# Designing a minibinder for a trigger factor C-terminal domain-containing protein

The target is a bacterial trigger factor C-terminal domain-containing protein.

Target sequence: MLQEIVIKANAEESIKPLVEAAIRNQLKTLQHGITRTKERIAEFEKRAGVSSQEFVESLKAGTIEETLETIDWNMELAALKLLEGQYHSLSEARID

Starting binder: DDEDDEEEYEEERLLREAKRALRRVERLSKQGYDVEELLRMLKEIVRLLQQGRLEEAERLIREAERMI

A model of the two together, with the target as the first chain:
């Protein structure tokens, strides 16, 4: 669904270039976060010898012992989903 | 007015706080403390966050932080 946001400022100069730069910087920050989160997830997968998909299925089925490590892994998966959603939403924004 | 994305910022903030709490619990565990109660709380916090139950997650995060 299309969303529209109006930013109003009492400024004598256009704020459009500043808003565009802020968005670009946030996308860079999000990308760095996504990369780091994927690296941590890959470490979990390597230690466990299973994919994150298999891990999530095991959590849902209740067939895996939950430890600080599995909680951390699940938190990273939640963080990745949030970051990727934010990145995709912001990357599709247009500034007119 | 609100930017309509307060829930996403709230979830992001709460996830950061939950991970900080987890790191503190890991340190306690390495020091030999019994962390079973805190582990159960962290499990529930993640479940609440994944379900979008942010107020409940926040309350439980605060409770866990007080125990640490």
């Amino acid at each position: 669904m299309l969303q529209e946001i109006v930013i109003k400022a009492n400024a004598e100069e256009s704020i459009k270039p500043l808003v565009e730069a802020a968005i670009r910087n946030q996308l860079k920050t999000l990308q760095h976060g996504i990369t780091r989160t994927k690296e941590r997830i890959a470490e979990f997968e390597k230690r466990a010898g299973v994919s994150s998909q298999e891990f999530v299925e095991s959590l849902k089925a209740g067939t895996i012992e939950e430890t600080l490590e599995t909680i951390d892994w699940n938190m990273e998966l939640a963080a990745l989903k949030l970051l990727e959603g934010q990145y995709h939403s912001l990357s599709e924004a247009r500034i007119d | 007015d609100d930017e309509d994305d307060e829930e996403e910022y709230e979830e992001e903030r709460l996830l950061r706080e939950a991970k900080r709490a987890l790191r503190r619990v890991e340190r306690l565990s390495k020091q030999g403390y019994d962390v079973e109660e805190l582990l159960r709380m962290l499990k529930e916090i993640v479940r609440l966050l994944q379900q979008g139950r942010l107020e409940e997650a926040e309350r439980l995060i605060r409770e866990a932080e007080r125990m640490i």

All structures and outcomes here are computed, and none is measured by experiment.

## Glutamate 12 to methionine

What happens when the binder trades a charge in helix 2 for a hydrophobic side chain?

Prediction: The design ranks higher than the start. Glu12 rests against the target's Leu82, while Met12 reaches both Leu82 and Leu83, and the binder's Leu15 gains target Met75. Methionine probably suits these leucines better than a carboxylate does. This becomes the template, the best design so far, on which swaps are made and judged.

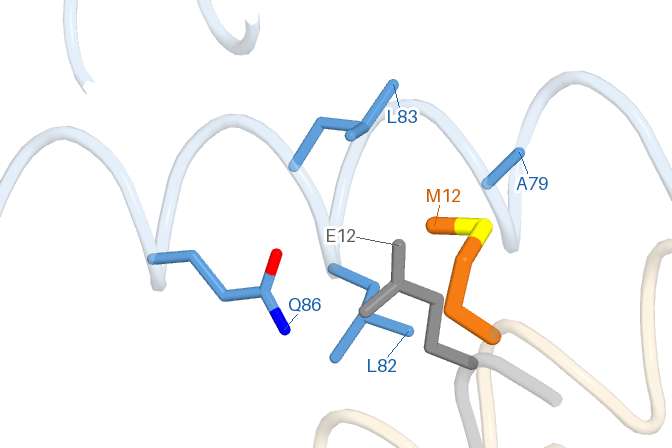
Glutamate 12 (gray, old) to methionine (orange, new), with target Ala79, Leu82, Leu83 and Gln86 in blue. Throughout, dashed lines are the polar contacts of just the one model drawn; the description keeps to bonds found in a majority of the models.

## Leucine 15 to isoleucine, arginine 23 to histidine, glutamate 26 to asparagine

How do these three helix 2 swaps fare together?

Prediction: They rank lower. Ile15 keeps target Ala79 but loses Met75 and Ala78, perhaps because it branches nearer the backbone. His23 only grazes target Asp72. Asn26 retains target Leu68 and removes a like charge near Asp72, yet any relief is outweighed.

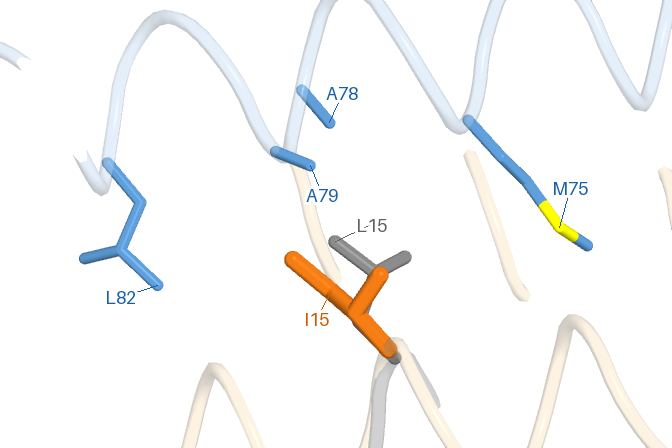
Leucine 15 to isoleucine, with target Met75, Ala78, Ala79 and Leu82.

## Tyrosine 9 to phenylalanine

Does this binder loop residue need its hydroxyl?

Prediction: The swap is tolerated, with essentially unchanged rank, and is not kept. Tyr9 only brushes target Gln26 and Phe9 makes no lasting contact, so little seems at stake in this pose.

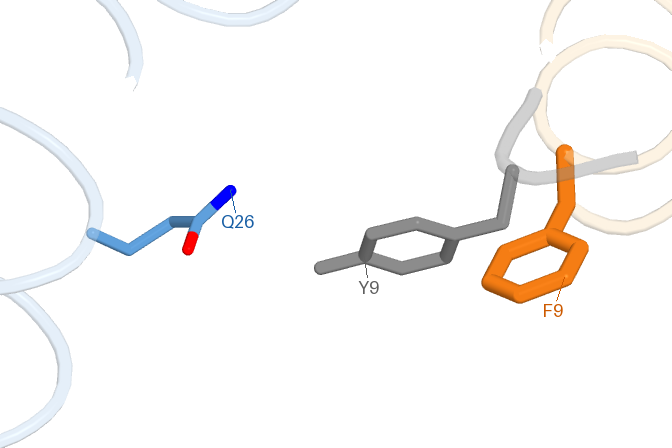
Tyrosine 9 to phenylalanine, with target Gln26.

## Glutamate 8 to tyrosine, leucine 22 to phenylalanine, arginine 23 to glutamate

What follows from two new rings and a reversed charge across helices 1 and 2?

Prediction: The design ranks worse. Phe22 adds target Leu68 to leucine's contacts with Ile71, Asp72 and Met75. However, the binder's Leu15 and Lys19 lose Met75, and its Val25 loses Leu68, so the ring may crowd its neighbors. Position 8 stays marginal, and 23 has no stable contact either way.

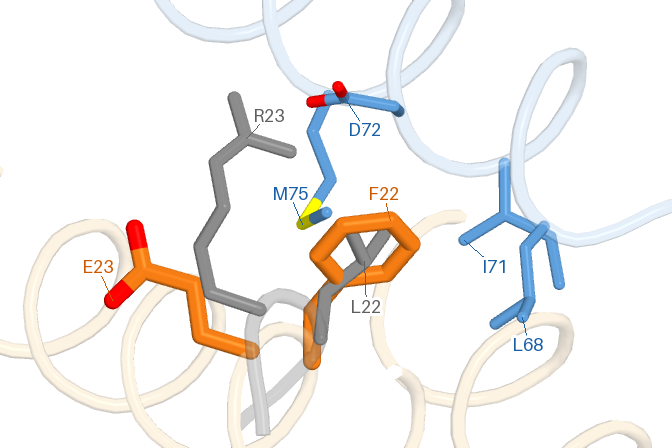
Leucine 22 to phenylalanine and arginine 23 to glutamate, with target Leu68, Ile71, Asp72 and Met75.

## Glutamate 3 to tryptophan, glutamate 11 to isoleucine, leucine 39 to arginine

What about one swap in each of the first three helices?

Prediction: The combination is advantageous and becomes the template. Glu11 meets only target Leu82, whereas Ile11 covers Ala79, Leu82, Leu83 and Gln86, a plausible gain on a mostly hydrophobic patch. Arg39 keeps target Ile71 but releases Thr67 and Leu68; position 3 has no steady contact.

The pose shifts, bringing binder Leu49 onto target Leu82 and Gln50 onto Ala78, while binder Met12, Leu15 and Leu22 lose some packing. No single swap can claim the credit.

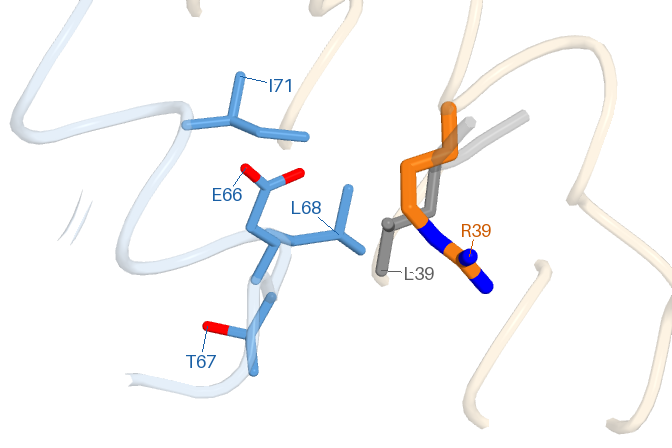
Leucine 39 to arginine, with target Glu66, Thr67, Leu68 and Ile71.

## Alanine 18 to tryptophan, leucine 22 to glutamate, glutamate 26 to leucine

Can helix 2 take a large ring and a relocated charge?

Prediction: This ranks far lower. Trp18 extends from target Met75 to Ile71 and Asp72, and Leu26 still meets Leu68. But Glu22 loses target Ile71 and sets a negative charge beside Asp72, making repulsion a likely contributor.

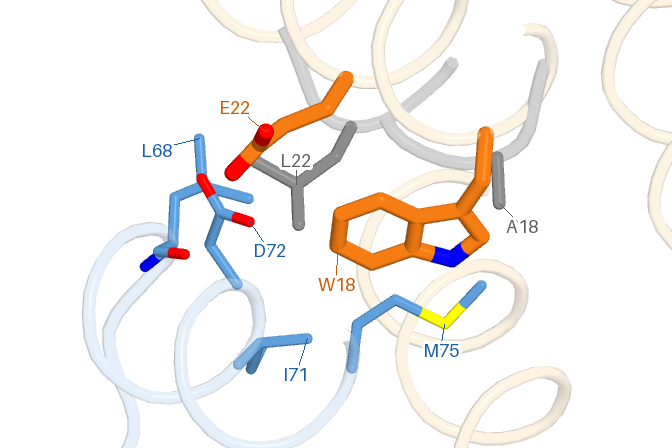
Leucine 22 to glutamate and alanine 18 to tryptophan, with target Leu68, Ile71, Asp72 and Met75.

## Isoleucine 11 to valine, leucine 15 to tyrosine, leucine 42 to methionine

How does resizing three hydrophobic residues in helices 2 and 3 turn out?

Prediction: The result is strongly damaging. The shorter Val11 loses target Ala79 and Gln86, and binder Leu22 slips off Ile71. Tyr15 keeps leucine's partners and adds a hydrogen bond to target Glu76, while position 42 still makes only glancing contact. Lost packing may contribute, but hardly explains so large a drop.

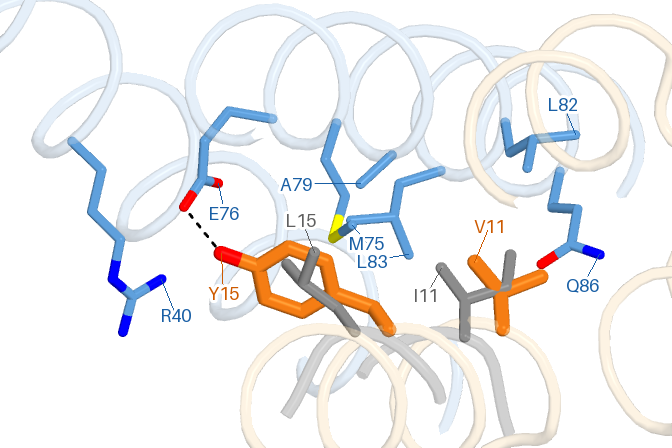
Leucine 15 to tyrosine and isoleucine 11 to valine, with target Met75, Glu76, Ala79, Leu82, Leu83 and Gln86.

## Isoleucine 11 to valine, arginine 39 to lysine, leucine 49 to tyrosine

What if valine comes with two helix 3 swaps instead?

Prediction: The set is expected to hurt. Val11 again loses target Ala79 and Gln86. Lys39 moves from target Ile71 to Leu68, and Tyr49 from Leu82 to Ala79. Thinner coverage of the hydrophobic patch may be the cost.

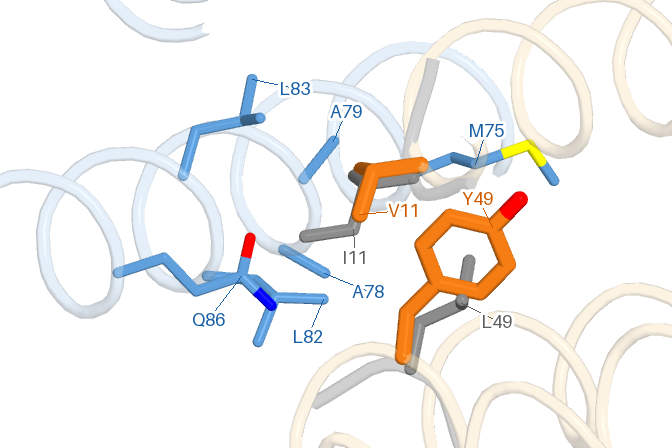
Isoleucine 11 to valine and leucine 49 to tyrosine, with target Ala79, Leu82, Leu83 and Gln86.

## Alanine 18 to phenylalanine

Is there room for a ring here in helix 2?

Prediction: The rank holds steady, and the template stays. Phe18 meets target Met75, as alanine does. Binder Leu49 gains target Met75, Ala78 and Ala79, but Leu22 loses Ile71 and Gln50 loses Ala78, so gains and losses may cancel.

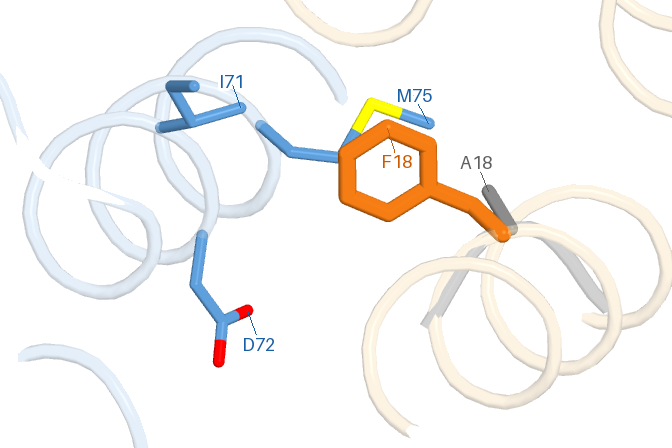
Alanine 18 to phenylalanine, with target Ile71, Asp72 and Met75.

## Methionine 12 to glutamine, leucine 22 to arginine, leucine 49 to phenylalanine

What do two polar residues in helix 2 and a ring in helix 3 bring?

Prediction: The design ranks much worse. Gln12 trades packing on target Gly33 and Leu83 for a hydrogen bond to Thr29's backbone. Arg22 leaves target Ile71 and forms a salt bridge with Asp72, while binder Lys19 loses its own bridge there. Phe49 retains target Leu82. The polar bonds seem poor payment for the hydrophobic contacts.

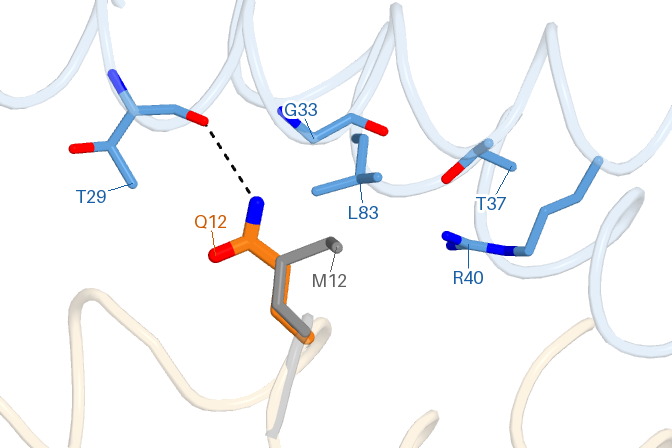
Methionine 12 to glutamine, with target Thr29, Gly33 and Leu83.

## Leucine 49 to tryptophan

How does the largest side chain fare here in helix 3?

Prediction: It ranks lower. Trp49 keeps target Leu82 and adds Met75 and Ala78, but binder Gln50 loses Ala78. The ring may displace its neighbor; touching more of the target need not mean fitting better.

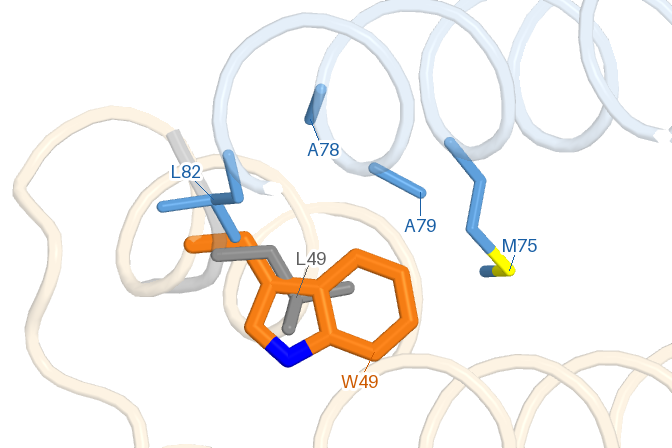
Leucine 49 to tryptophan, with target Met75, Ala78, Ala79 and Leu82.

## Isoleucine 11 to leucine, lysine 43 to glycine, valine 46 to tyrosine

What comes of an isomer in helix 2, with a glycine and a ring in helix 3?

Prediction: These swaps are damaging. The pose shifts, and Leu11 holds only target Leu82. Gly43 forfeits lysine's salt bridge to target Glu66 and most of its contact with Ile71; glycine also tends to weaken helices. Tyr46 keeps valine's target partners, Asn74 and Met75. Either loss could matter.

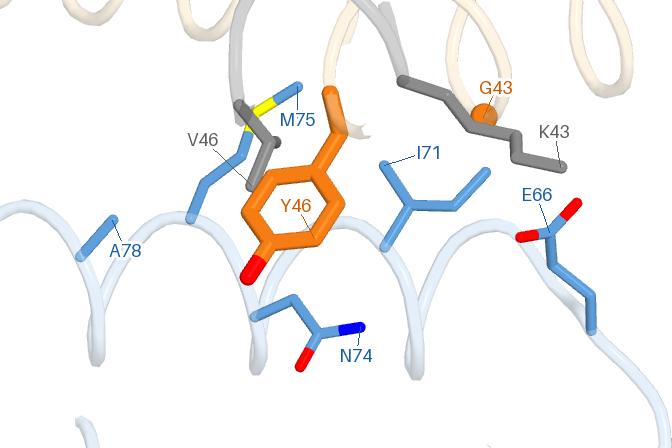
Valine 46 to tyrosine and lysine 43 to glycine, with target Glu66, Ile71, Asn74 and Met75.

## Glutamate 26 to aspartate, leucine 49 to glycine, leucine 54 to tyrosine

Can helix 4 gain bulk while helices 2 and 3 shed it?

Prediction: The design falls below the template. Gly49 nearly abandons target Leu82, which Tyr54 now covers where leucine only skims it. Asp26 stays on target Leu68. Despite added contacts elsewhere, the ring may not compensate for a glycine in helix 3.

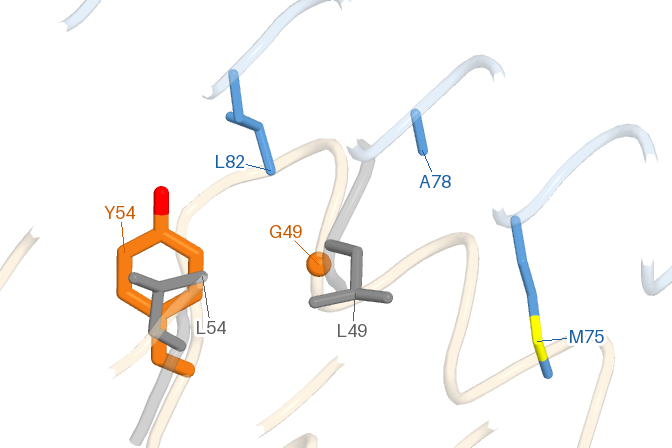
Leucine 49 to glycine and leucine 54 to tyrosine, with target Met75, Ala78 and Leu82.

## Leucine 15 to methionine, leucine 49 to phenylalanine, glutamine 50 to arginine

Do larger side chains in helices 2 and 3 change things?

Prediction: They are tolerated, without replacing the template. Met15 keeps target Met75, Glu76 and Ala79, while Phe49 moves from Leu82 to Met75. Arg50 preserves glutamine's contacts with target Asn74 and Ala78 and adds a hydrogen bond to Asn74's backbone. The new residues apparently do comparable work.

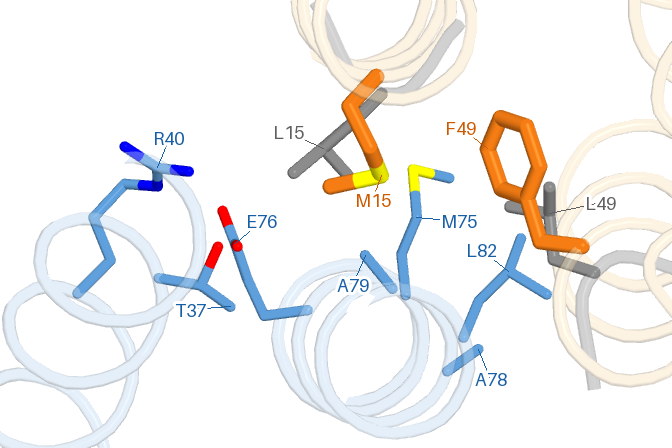
Leucine 15 to methionine and leucine 49 to phenylalanine, with target Met75, Glu76, Ala79 and Leu82.

## Leucine 15 to asparagine

Must this helix 2 position be hydrophobic?

Prediction: The design ranks about level and is not kept. Asn15 loses target Met75, retains Ala79 and hydrogen-bonds to Glu76. Bordering both nonpolar and charged surface, this position seems able to use either.

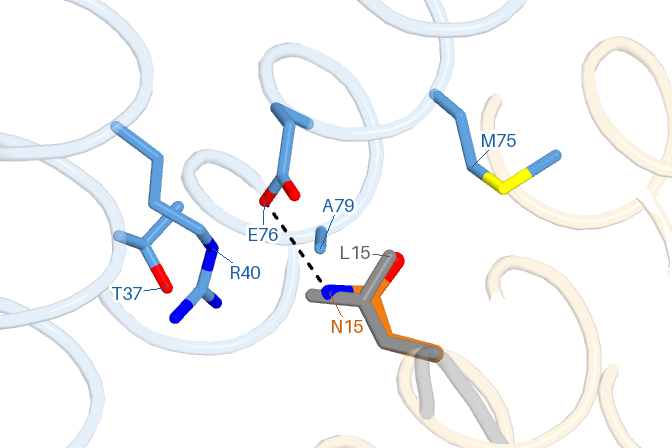
Leucine 15 to asparagine, with target Met75, Glu76 and Ala79.

## Isoleucine 11 to glycine, methionine 12 to alanine, valine 46 to leucine

What if two helix 2 residues shrink while one in helix 3 grows?

Prediction: The changes are expected to hurt. Gly11 and Ala12 both lose target Leu83 and only skim Leu82, while Leu46 keeps Asn74 and Met75. The pose shifts, and binder Lys19 loses its bridge to target Asp72. The larger side chains at 11 and 12 probably anchor this end.

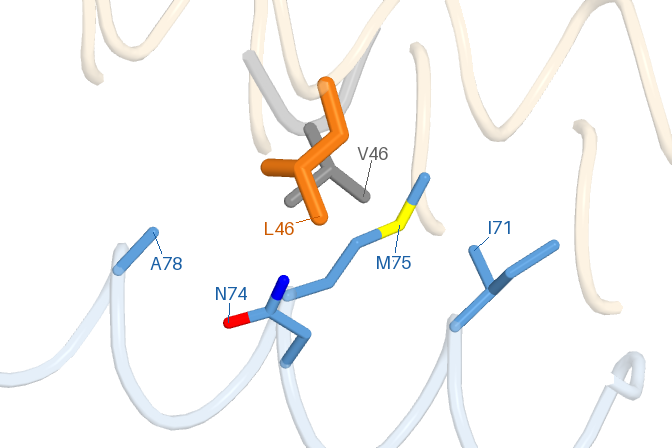
Valine 46 to leucine, with target Ile71, Asn74, Met75 and Ala78.

## Leucine 42 to lysine

What does a positive charge do here in helix 3?

Prediction: The design ranks far worse. Leu42 only grazes target Leu68, Ile71 and Met75. Lys42 forms a salt bridge with target Glu66, but binder Lys19 and Leu22 lose their bridge and packing, respectively, with Asp72. Leucine may support the binder's own core, which a charge would unsettle.

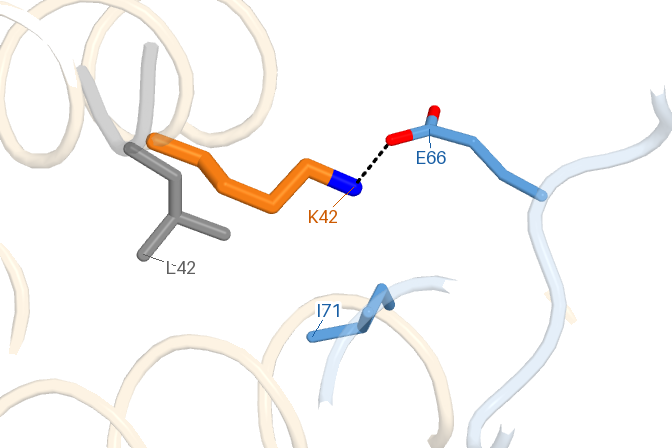
Leucine 42 to lysine, with target Glu66 and Ile71 and the old binder laid onto the new pose.

## Tyrosine 9 to tryptophan, alanine 18 to glycine, lysine 43 to leucine

How do swaps in the loop and helices 2 and 3 combine?

Prediction: The rank barely moves, and the template stands. In its pose, Tyr9 lies against target Gln26, Leu30, Leu83 and Gln86, hydrogen-bonding to the last; Trp9 loses all this. Gly18 hardly reaches target Met75, and Leu43 keeps Ile71 without the Glu66 bridge. Binder Arg39 gains a hydrogen bond to Glu66's backbone and Leu42 settles on Ile71, but the contacts do not fully explain the tolerance.

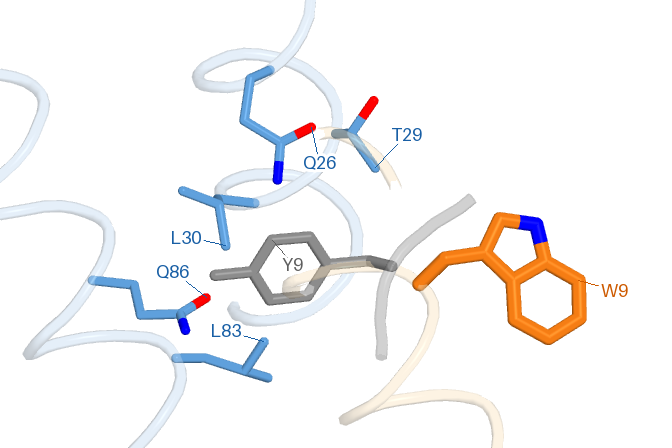
Tyrosine 9 to tryptophan, with target Gln26, Leu30, Leu83 and Gln86.

## Leucine 15 to lysine

How does a positive charge fare here in helix 2?

Prediction: The rank is essentially unchanged, and leucine stays. Lys15 loses target Met75 but keeps Glu76 and Ala79, adding a salt bridge to Glu76 and a hydrogen bond to Thr37. These may balance the lost packing.

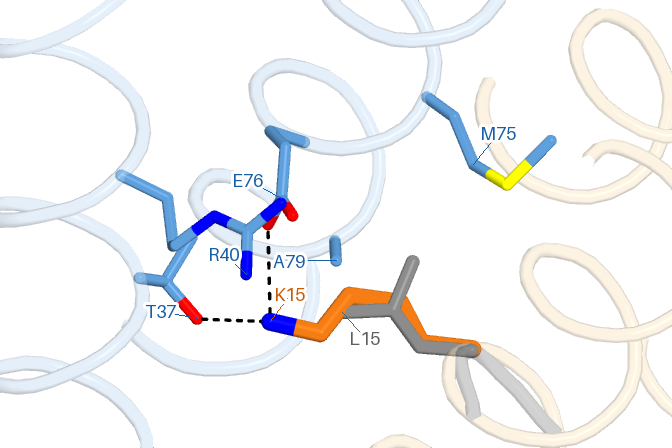
Leucine 15 to lysine, with target Thr37, Met75, Glu76 and Ala79.

## What the target wants

The best design carries glutamate 3 to tryptophan, glutamate 11 to isoleucine, glutamate 12 to methionine and leucine 39 to arginine. It ranks far higher than the start, with a confidently predicted interface.

Final binder: DDWDDEEEYEIMRLLREAKRALRRVERLSKQGYDVEELRRMLKEIVRLLQQGRLEEAERLIREAERMI

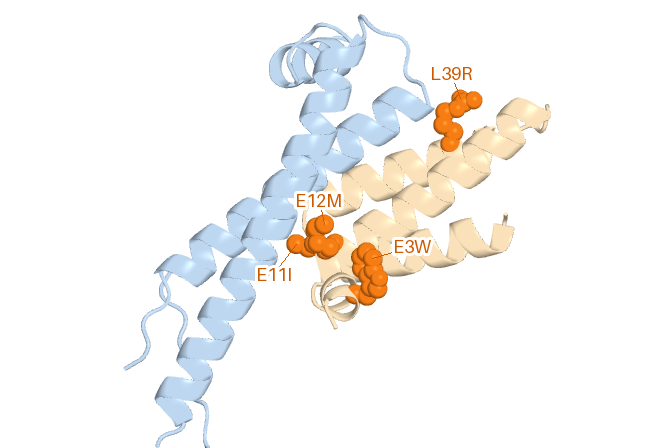
The final complex, with the target pale blue, the binder pale orange and side chains that differ from the start as orange spheres.

The predictions favor hydrophobic side chains on the target's Leu82 and Leu83 patch, supplied by binder Ile11, Met12 and Leu49. They also favor binder Leu22 against target Ile71, with Leu42 nearby. Every design replacing Ile11 or Leu22 ranks lower, though always with other swaps present.

Polar contacts complete the modelled interface: binder Lys19 bridges target Asp72 and Glu76, and glutamine or arginine at 50 hydrogen-bonds to Asn74. Binder position 15 accepts leucine, methionine, asparagine or lysine, and 9, 18 and 43 allow some variation.

The predictions disfavor lysine at binder position 42, tryptophan at 49 and, less certainly, charge at 22 or smaller residues at 11 and 12. A new salt bridge or larger ring is not expected to help when it disturbs the surrounding fit.